Student: The target is bacterial large ribosomal subunit protein uL29.

Target sequence: MKAKELRAKDTADLNKELLELRKAQFSLRMQVATQQLQNTSQLGKVRKDIARVKTLLREKAATK

Starting minibinder: DMVDENGIYRVPTFRGGKFGEVSVSSLEELREALREALTNVFRLAAKLGRFTPETVRLLVSELLAFYESPEVKEIIREVAKEVTEEVIEEIAAQ

Predicted starting complex, target first:
Amino acid sequence: MKAKELRAKDTADLNKELLELRKAQFSLRMQVATQQLQNTSQLGKVRKDIARVKTLLREKAATK
Amino acid sequence: DMVDENGIYRVPTFRGGKFGEVSVSSLEELREALREALTNVFRLAAKLGRFTPETVRLLVSELLAFYESPEVKEIIREVAKEVTEEVIEEIAAQ
């Protein structure tokens, strides 16, 4: 999901997105560990998306 | 949180090399489902030379993030330790 789309989301939607990203991260990690995935670029992307969502959640909490 | 509005636990699975989910209604069922899933992943990773302390720590850390309940988190830690020890012993016995 693009940064603009994430920034438009409210806190509840950002928390839902965070859970989905964590599920994706775990799934990709298992795929790497079991050699179902060789290119780890998707893990890097998911990690960055998680960090972005967490930052947005902190910003929204700080501006309330 | 991988617990729904009805108190049903959604638990990741790894069967036949495929990631999935199962829904269970008790902590004991959650423990058994987690044990099965971690055993399947860790044994395959061990067979493929991918069973490392780093991989275990990352998977456990990510799994812990699914649940807010301290009771569930403790179950995850206990099961992960037990399965890790079992797989290590299996490797040493080969």
């Amino acid at each position: 999901m693009k940064a603009k789309e994430l920034r438009a989301k409210d806190t509840a939607d950002l928390n839902k997105e965070l859970l989905e990203l964590r599920k994706a991260q775990f799934s990709l990690r298992m795929q790497v560990a079991t050699q179902q995935l060789q290119n780890t670029s998707q893990l890097g992307k998911v990690r960055k998306d998680i960090a972005r969502v967490k930052t947005l959640l902190r910003e929204k909490a700080a501006t309330k | 949180d991988m617990v729904d509005e009805n108190g049903i636990y959604r638990v990741p699975t790894f069967r036949g090399g495929k990631f999935g989910e199962v829904s269970v209604s008790s902590l004991e069922e959650l423990r058994e489902a987690l044990r099965e899933a971690l055993t399947n992943v860790f044994r395959l990773a061990a067979k493929l030379g991918r069973f490392t302390p780093e991989t275990v720590r990352l998977l456990v850390s990510e799994l812990l993030a699914f649940y807010e309940s301290p009771e569930v988190k403790e179950i995850i830690r206990e099961v992960a330790k037990e399965v890790t020890e079992e797989v290590i012993e299996e490797i040493a016995a080969q």

Tutor: Every structure and every effect on binding here is a computer model's prediction, not a measurement.

Student: What do R10I, A45I and L58Y do to the starting binder?

Tutor: Predicted binding is about the same. The mutations sit in the first strand, first helix and second helix, respectively. Neither version docks convincingly, so there are no contacts to interpret, and the start remains the parent sequence.

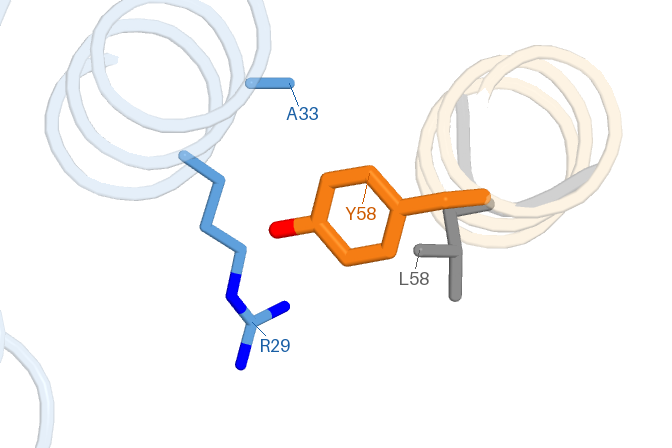
L58Y near target Arg29 and Ala33, with the old binder overlaid on the new pose (old side chain gray, new orange, target residues blue). Each close-up shows one of several predicted models, with close polar atoms joined by dashes; a bond that most other predictions lack is treated as absent in the text.

Student: And F66L, in the second helix?

Tutor: Predicted binding is far stronger, and this candidate becomes the parent sequence. The binder now has a credible placement, with its Leu66 against target Arg22, Lys23 and Phe26. Leucine may fit between those long side chains and the aromatic ring more easily than bulkier phenylalanine.

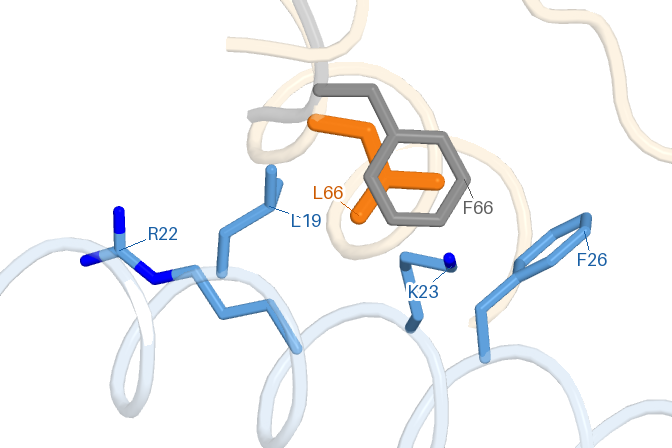
F66L beside target Leu19, Arg22, Lys23 and Phe26.

Student: What about F19P, A37L and E62D together?

Tutor: They strengthen predicted binding, and all three carry forward. In the first helix, Leu37 reaches target Phe26, where alanine had no stable contact. In the second strand, Pro19 keeps target Met30 but gives up Gln31 and Gln36. Asp62 retains the salt bridge to target Arg29 without packing against it. Elsewhere, binder Phe14 gains target Met30 and Gln36, while binder Leu66 leaves Phe26. Covering that ring with Leu37 may help, but no mutation is isolated.

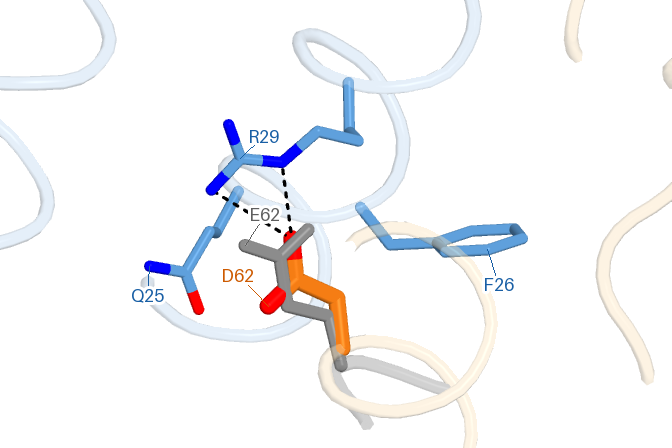
E62D beside target Gln25, Phe26 and Arg29.

Student: How does a candidate with R10K, G17R and L66F fare?

Tutor: Its predicted binding is weaker, so it is dropped. Lys10 avoids Arg10's closeness to the positive target Lys23, and Phe66 adds target Leu19, but Arg17 loses the loop glycine's backbone hydrogen bond to target Gln36. That loss or the returning phenylalanine could be responsible.

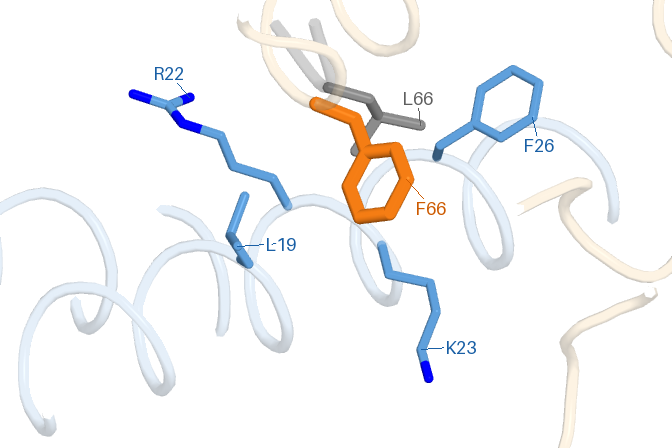
L66F beside target Leu19, Arg22, Lys23 and Phe26.

Student: What does L59I do?

Tutor: It leaves predicted binding essentially unchanged, and leucine stays. From the second helix, Leu59 touches target Phe26, Arg29 and Met30, whereas isoleucine reaches only Phe26. Binder Leu66 regains that ring, perhaps compensating.

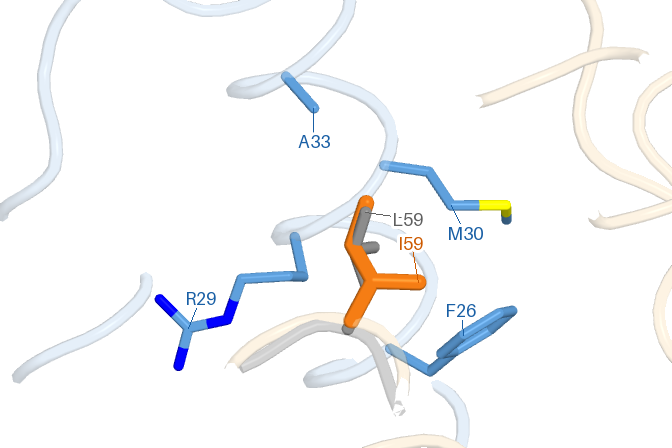
L59I beside target Phe26, Arg29, Met30 and Ala33.

Student: And next door, L58D?

Tutor: Predicted binding holds level, so the parent sequence stands. Both side chains rest against target Arg29, and aspartate adds a salt bridge. The cost of taking water away from the charges may offset their attraction.

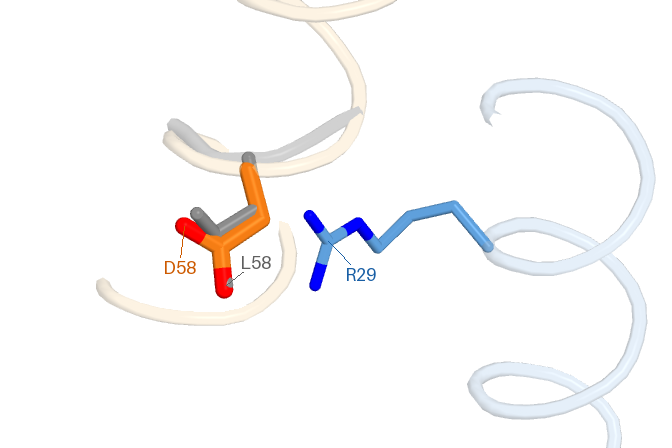
L58D beside target Arg29.

Student: What happens with L66A?

Tutor: Predicted binding weakens, and Leu66 is retained. Leucine packs against target Arg22 and Lys23, while alanine only grazes Leu19 and Arg22. Binder Met2 also loses target Leu19. Alanine seems too small here, despite gains elsewhere such as a salt bridge from binder Arg10 to target Glu20.

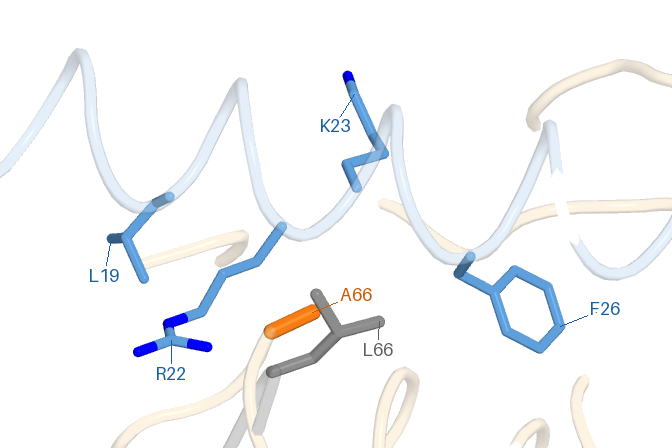
L66A beside target Leu19, Arg22, Lys23 and Phe26.

Student: How about L63S, in the same helix?

Tutor: This candidate is predicted to bind more weakly and is set aside. Both residues touch target Phe26, but small, polar serine probably covers the nonpolar ring less well.

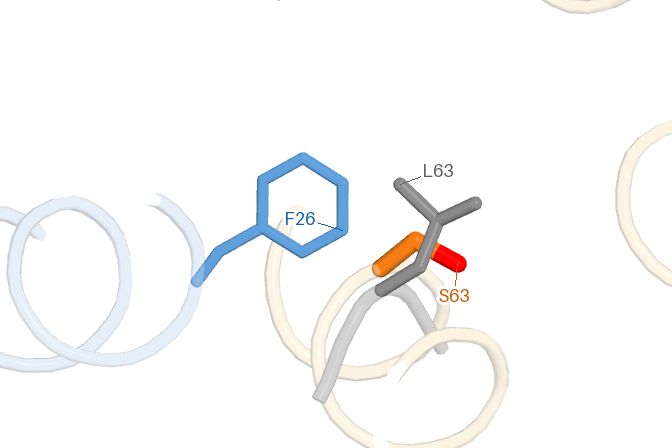
L63S beside target Phe26.

Student: What comes of L58R?

Tutor: There is no real change in predicted binding, and Leu58 stays. Arginine still lies against target Arg29, now bringing like charges together. Surrounding water may soften the repulsion.

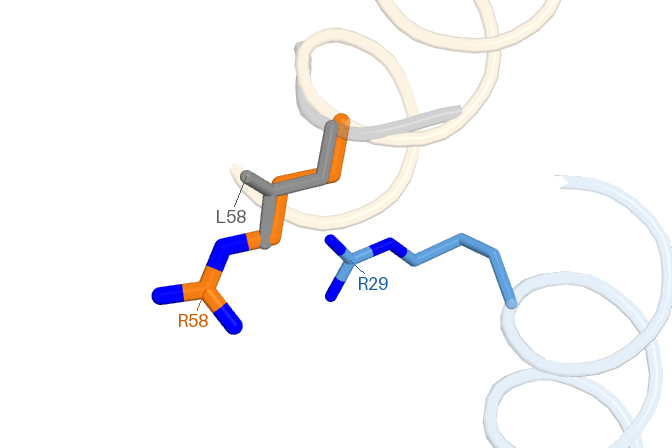
L58R beside target Arg29.

Student: What about combining F14K, L37F and D62E?

Tutor: Predicted binding is far weaker, and none is kept. The binder no longer docks reliably. In the parent sequence, first-strand Phe14 covers target Met30, Thr34 and Gln36, and Leu37 meets target Phe26. Since an earlier parent sequence docks with Glu62, suspicion falls on the charge at 14 or the bulk at 37.

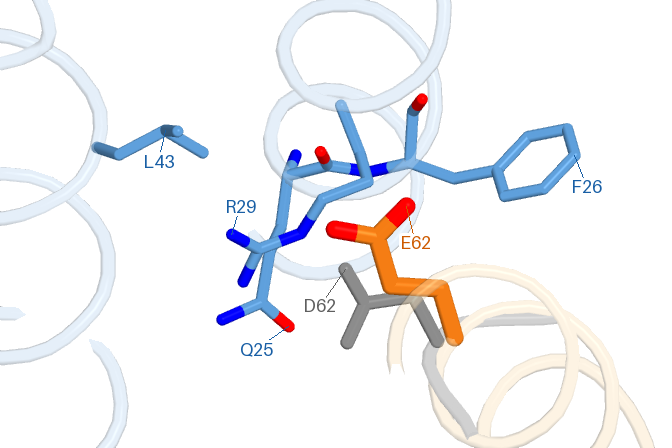
D62E near target Gln25, Phe26, Arg29 and Leu43, with the candidate overlaid on the parent sequence's pose.

Student: And D1S, at the binder's amino terminus?

Tutor: Predicted binding is stronger, making this the parent sequence. Aspartate and serine both merely brush target Leu19, so the local contacts do not explain the gain. Binder Leu66 returns to target Phe26, but that also happens in candidates that show no improvement.

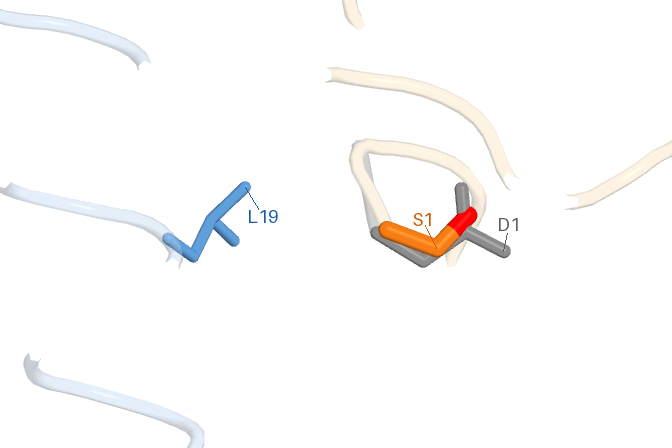
D1S beside target Leu19.

Student: What follows from F14D, L59V and L63F?

Tutor: Much weaker predicted binding, so the parent sequence is unchanged. Asp14 gives up target Met30 and Thr34 and only skims Gln36. Val59 keeps target Arg29 but loses Phe26 and Met30, while Phe63 still meets Phe26. Binder Gly17 loses its hydrogen bond, and Pro19 its packing. Uncovering the target's nonpolar patch is a plausible cause, though the mutations cannot be separated.

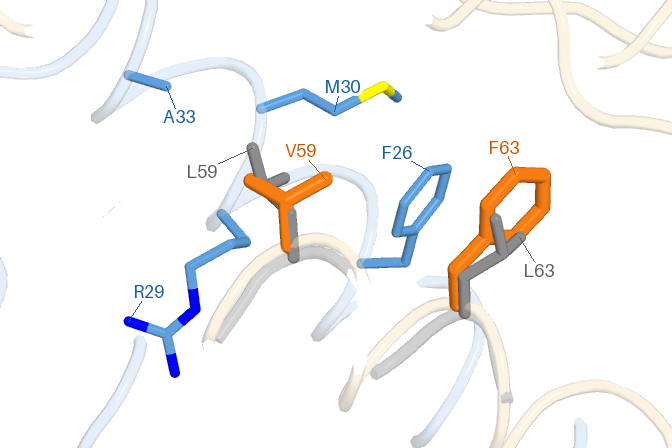
L59V and L63F beside target Phe26, Arg29, Met30 and Ala33.

Student: How do L58F and L63A do as a pair?

Tutor: They weaken predicted binding and are discarded. Position 58 still touches target Arg29, and 63 still touches target Phe26. Given the serine result and the tolerance at 58, shortening Leu63 is the likelier cause.

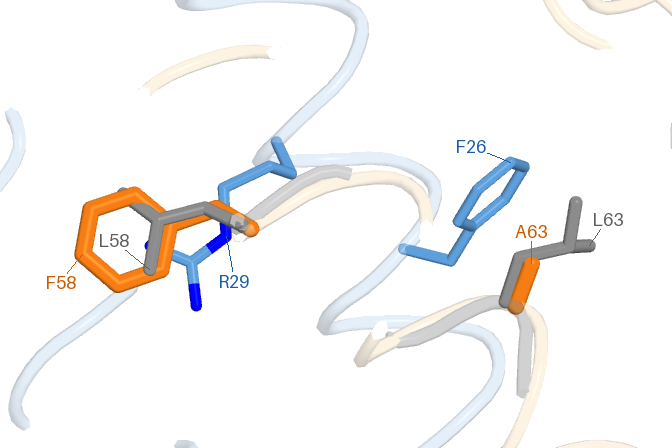
L58F and L63A beside target Phe26 and Arg29.

Student: And M2I, L58Y and A65Y?

Tutor: Predicted binding comes out weaker, so none carries forward. Ile2 keeps target Lys23 but loses methionine's contact with Leu19. The tyrosines at 58 and 65 keep their predecessors' target partners, Arg29 and Arg22, while binder Leu66 slips off target Phe26. Shorter reach at 2 or crowding at 65 might contribute.

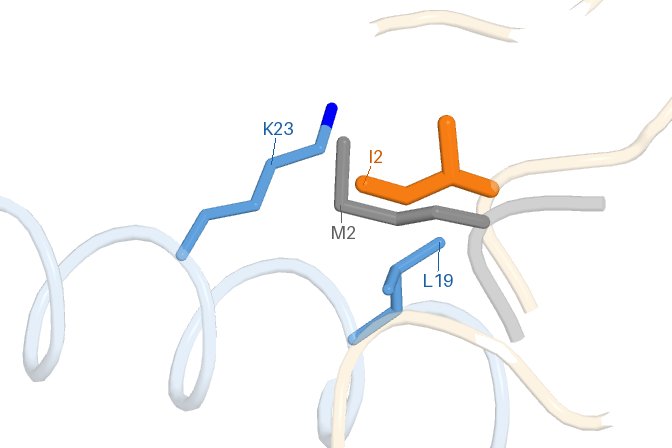
M2I beside target Leu19 and Lys23.

Student: What do P19Q and D62E give?

Tutor: Stronger predicted binding, and both enter the parent sequence. Gln19 keeps proline's contact with target Met30 and adds hydrogen bonds to the side chain and backbone of target Ser27. Glu62, longer than aspartate, packs against target Arg29 while keeping the salt bridge and its contacts with Gln25 and Phe26. Either mutation could supply the gain, which comes although binder Phe14 loses target Gln36.

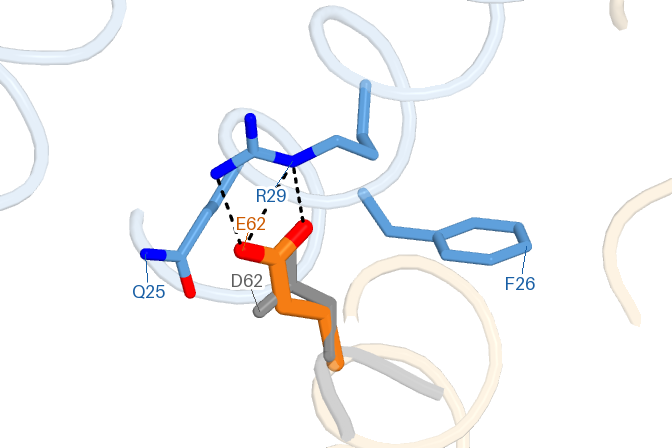
D62E beside target Gln25, Phe26 and Arg29.

Student: What is the effect of E62R?

Tutor: Predicted binding becomes far weaker, so Glu62 stays. Arginine makes no lasting target contact, and the binder docks differently. Replacing the salt bridge to target Arg29 with a like charge probably destabilizes the earlier arrangement.

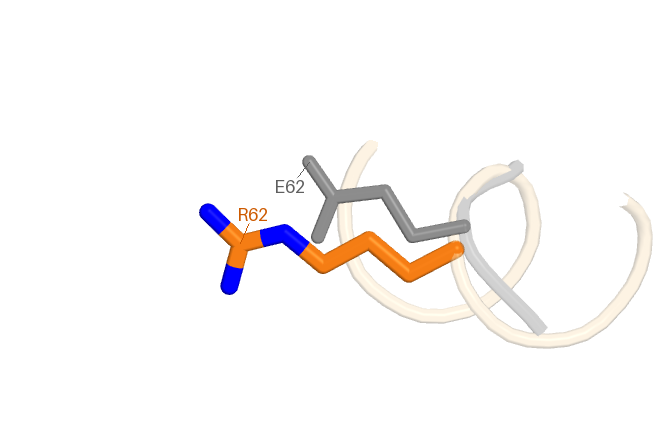
E62R with the old binder overlaid on the new pose, where no target residue is near enough to draw.

Student: And L58E?

Tutor: Predicted binding stays about where it is, and leucine is retained. Glutamate keeps the contact with target Arg29 and adds a salt bridge, which, as with aspartate, brings no evident benefit.

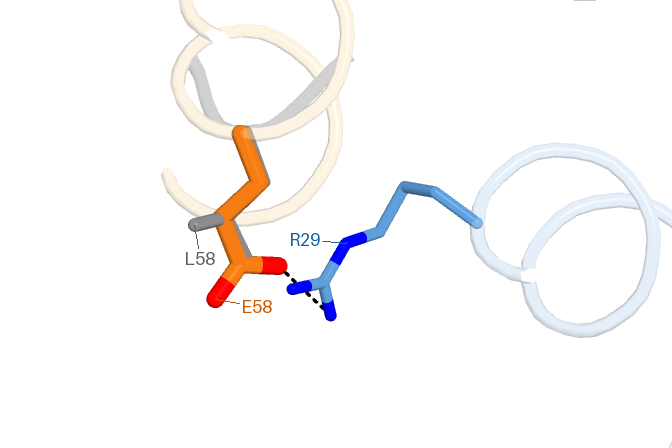
L58E beside target Arg29.

Student: Which candidate is best overall?

Tutor: The one formed by adding P19Q and D62E. It differs from the start by D1S, F19Q, A37L and F66L, with far stronger predicted binding and a confidently modelled interface.

Its sequence: SMVDENGIYRVPTFRGGKQGEVSVSSLEELREALRELLTNVFRLAAKLGRFTPETVRLLVSELLALYESPEVKEIIREVAKEVTEEVIEEIAAQ

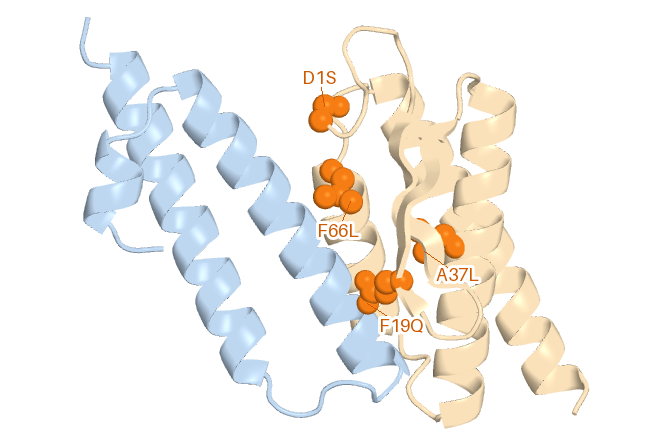
The final complex, with the target pale blue, the binder pale orange and side chains that differ from the start as orange spheres.

Student: So what does this target want from a binder?

Tutor: The predictions favor nonpolar cover over target Phe26 and Met30. Binder Pro12, Leu37, Leu59, Leu63 and Leu66 surround the ring, while Val41 and Leu59 meet the methionine. Leucine suits 66 better than phenylalanine or alanine, and 59 also accepts isoleucine. At the edges, binder Met2 lies against target Leu19 and Lys23, and binder Phe14 against target Thr34.

They also favor an acidic residue at binder position 62, facing target Arg29, whereas charge at 58 matters little. The best candidate has hydrogen bonds from Gln19 to target Ser27 and from Gly17's backbone to target Gln36, though neither position is changed alone.

The predictions argue against arginine at 62 and small side chains at 63 or 66. Charge at 14 also looks risky, though that evidence comes only from combined mutations.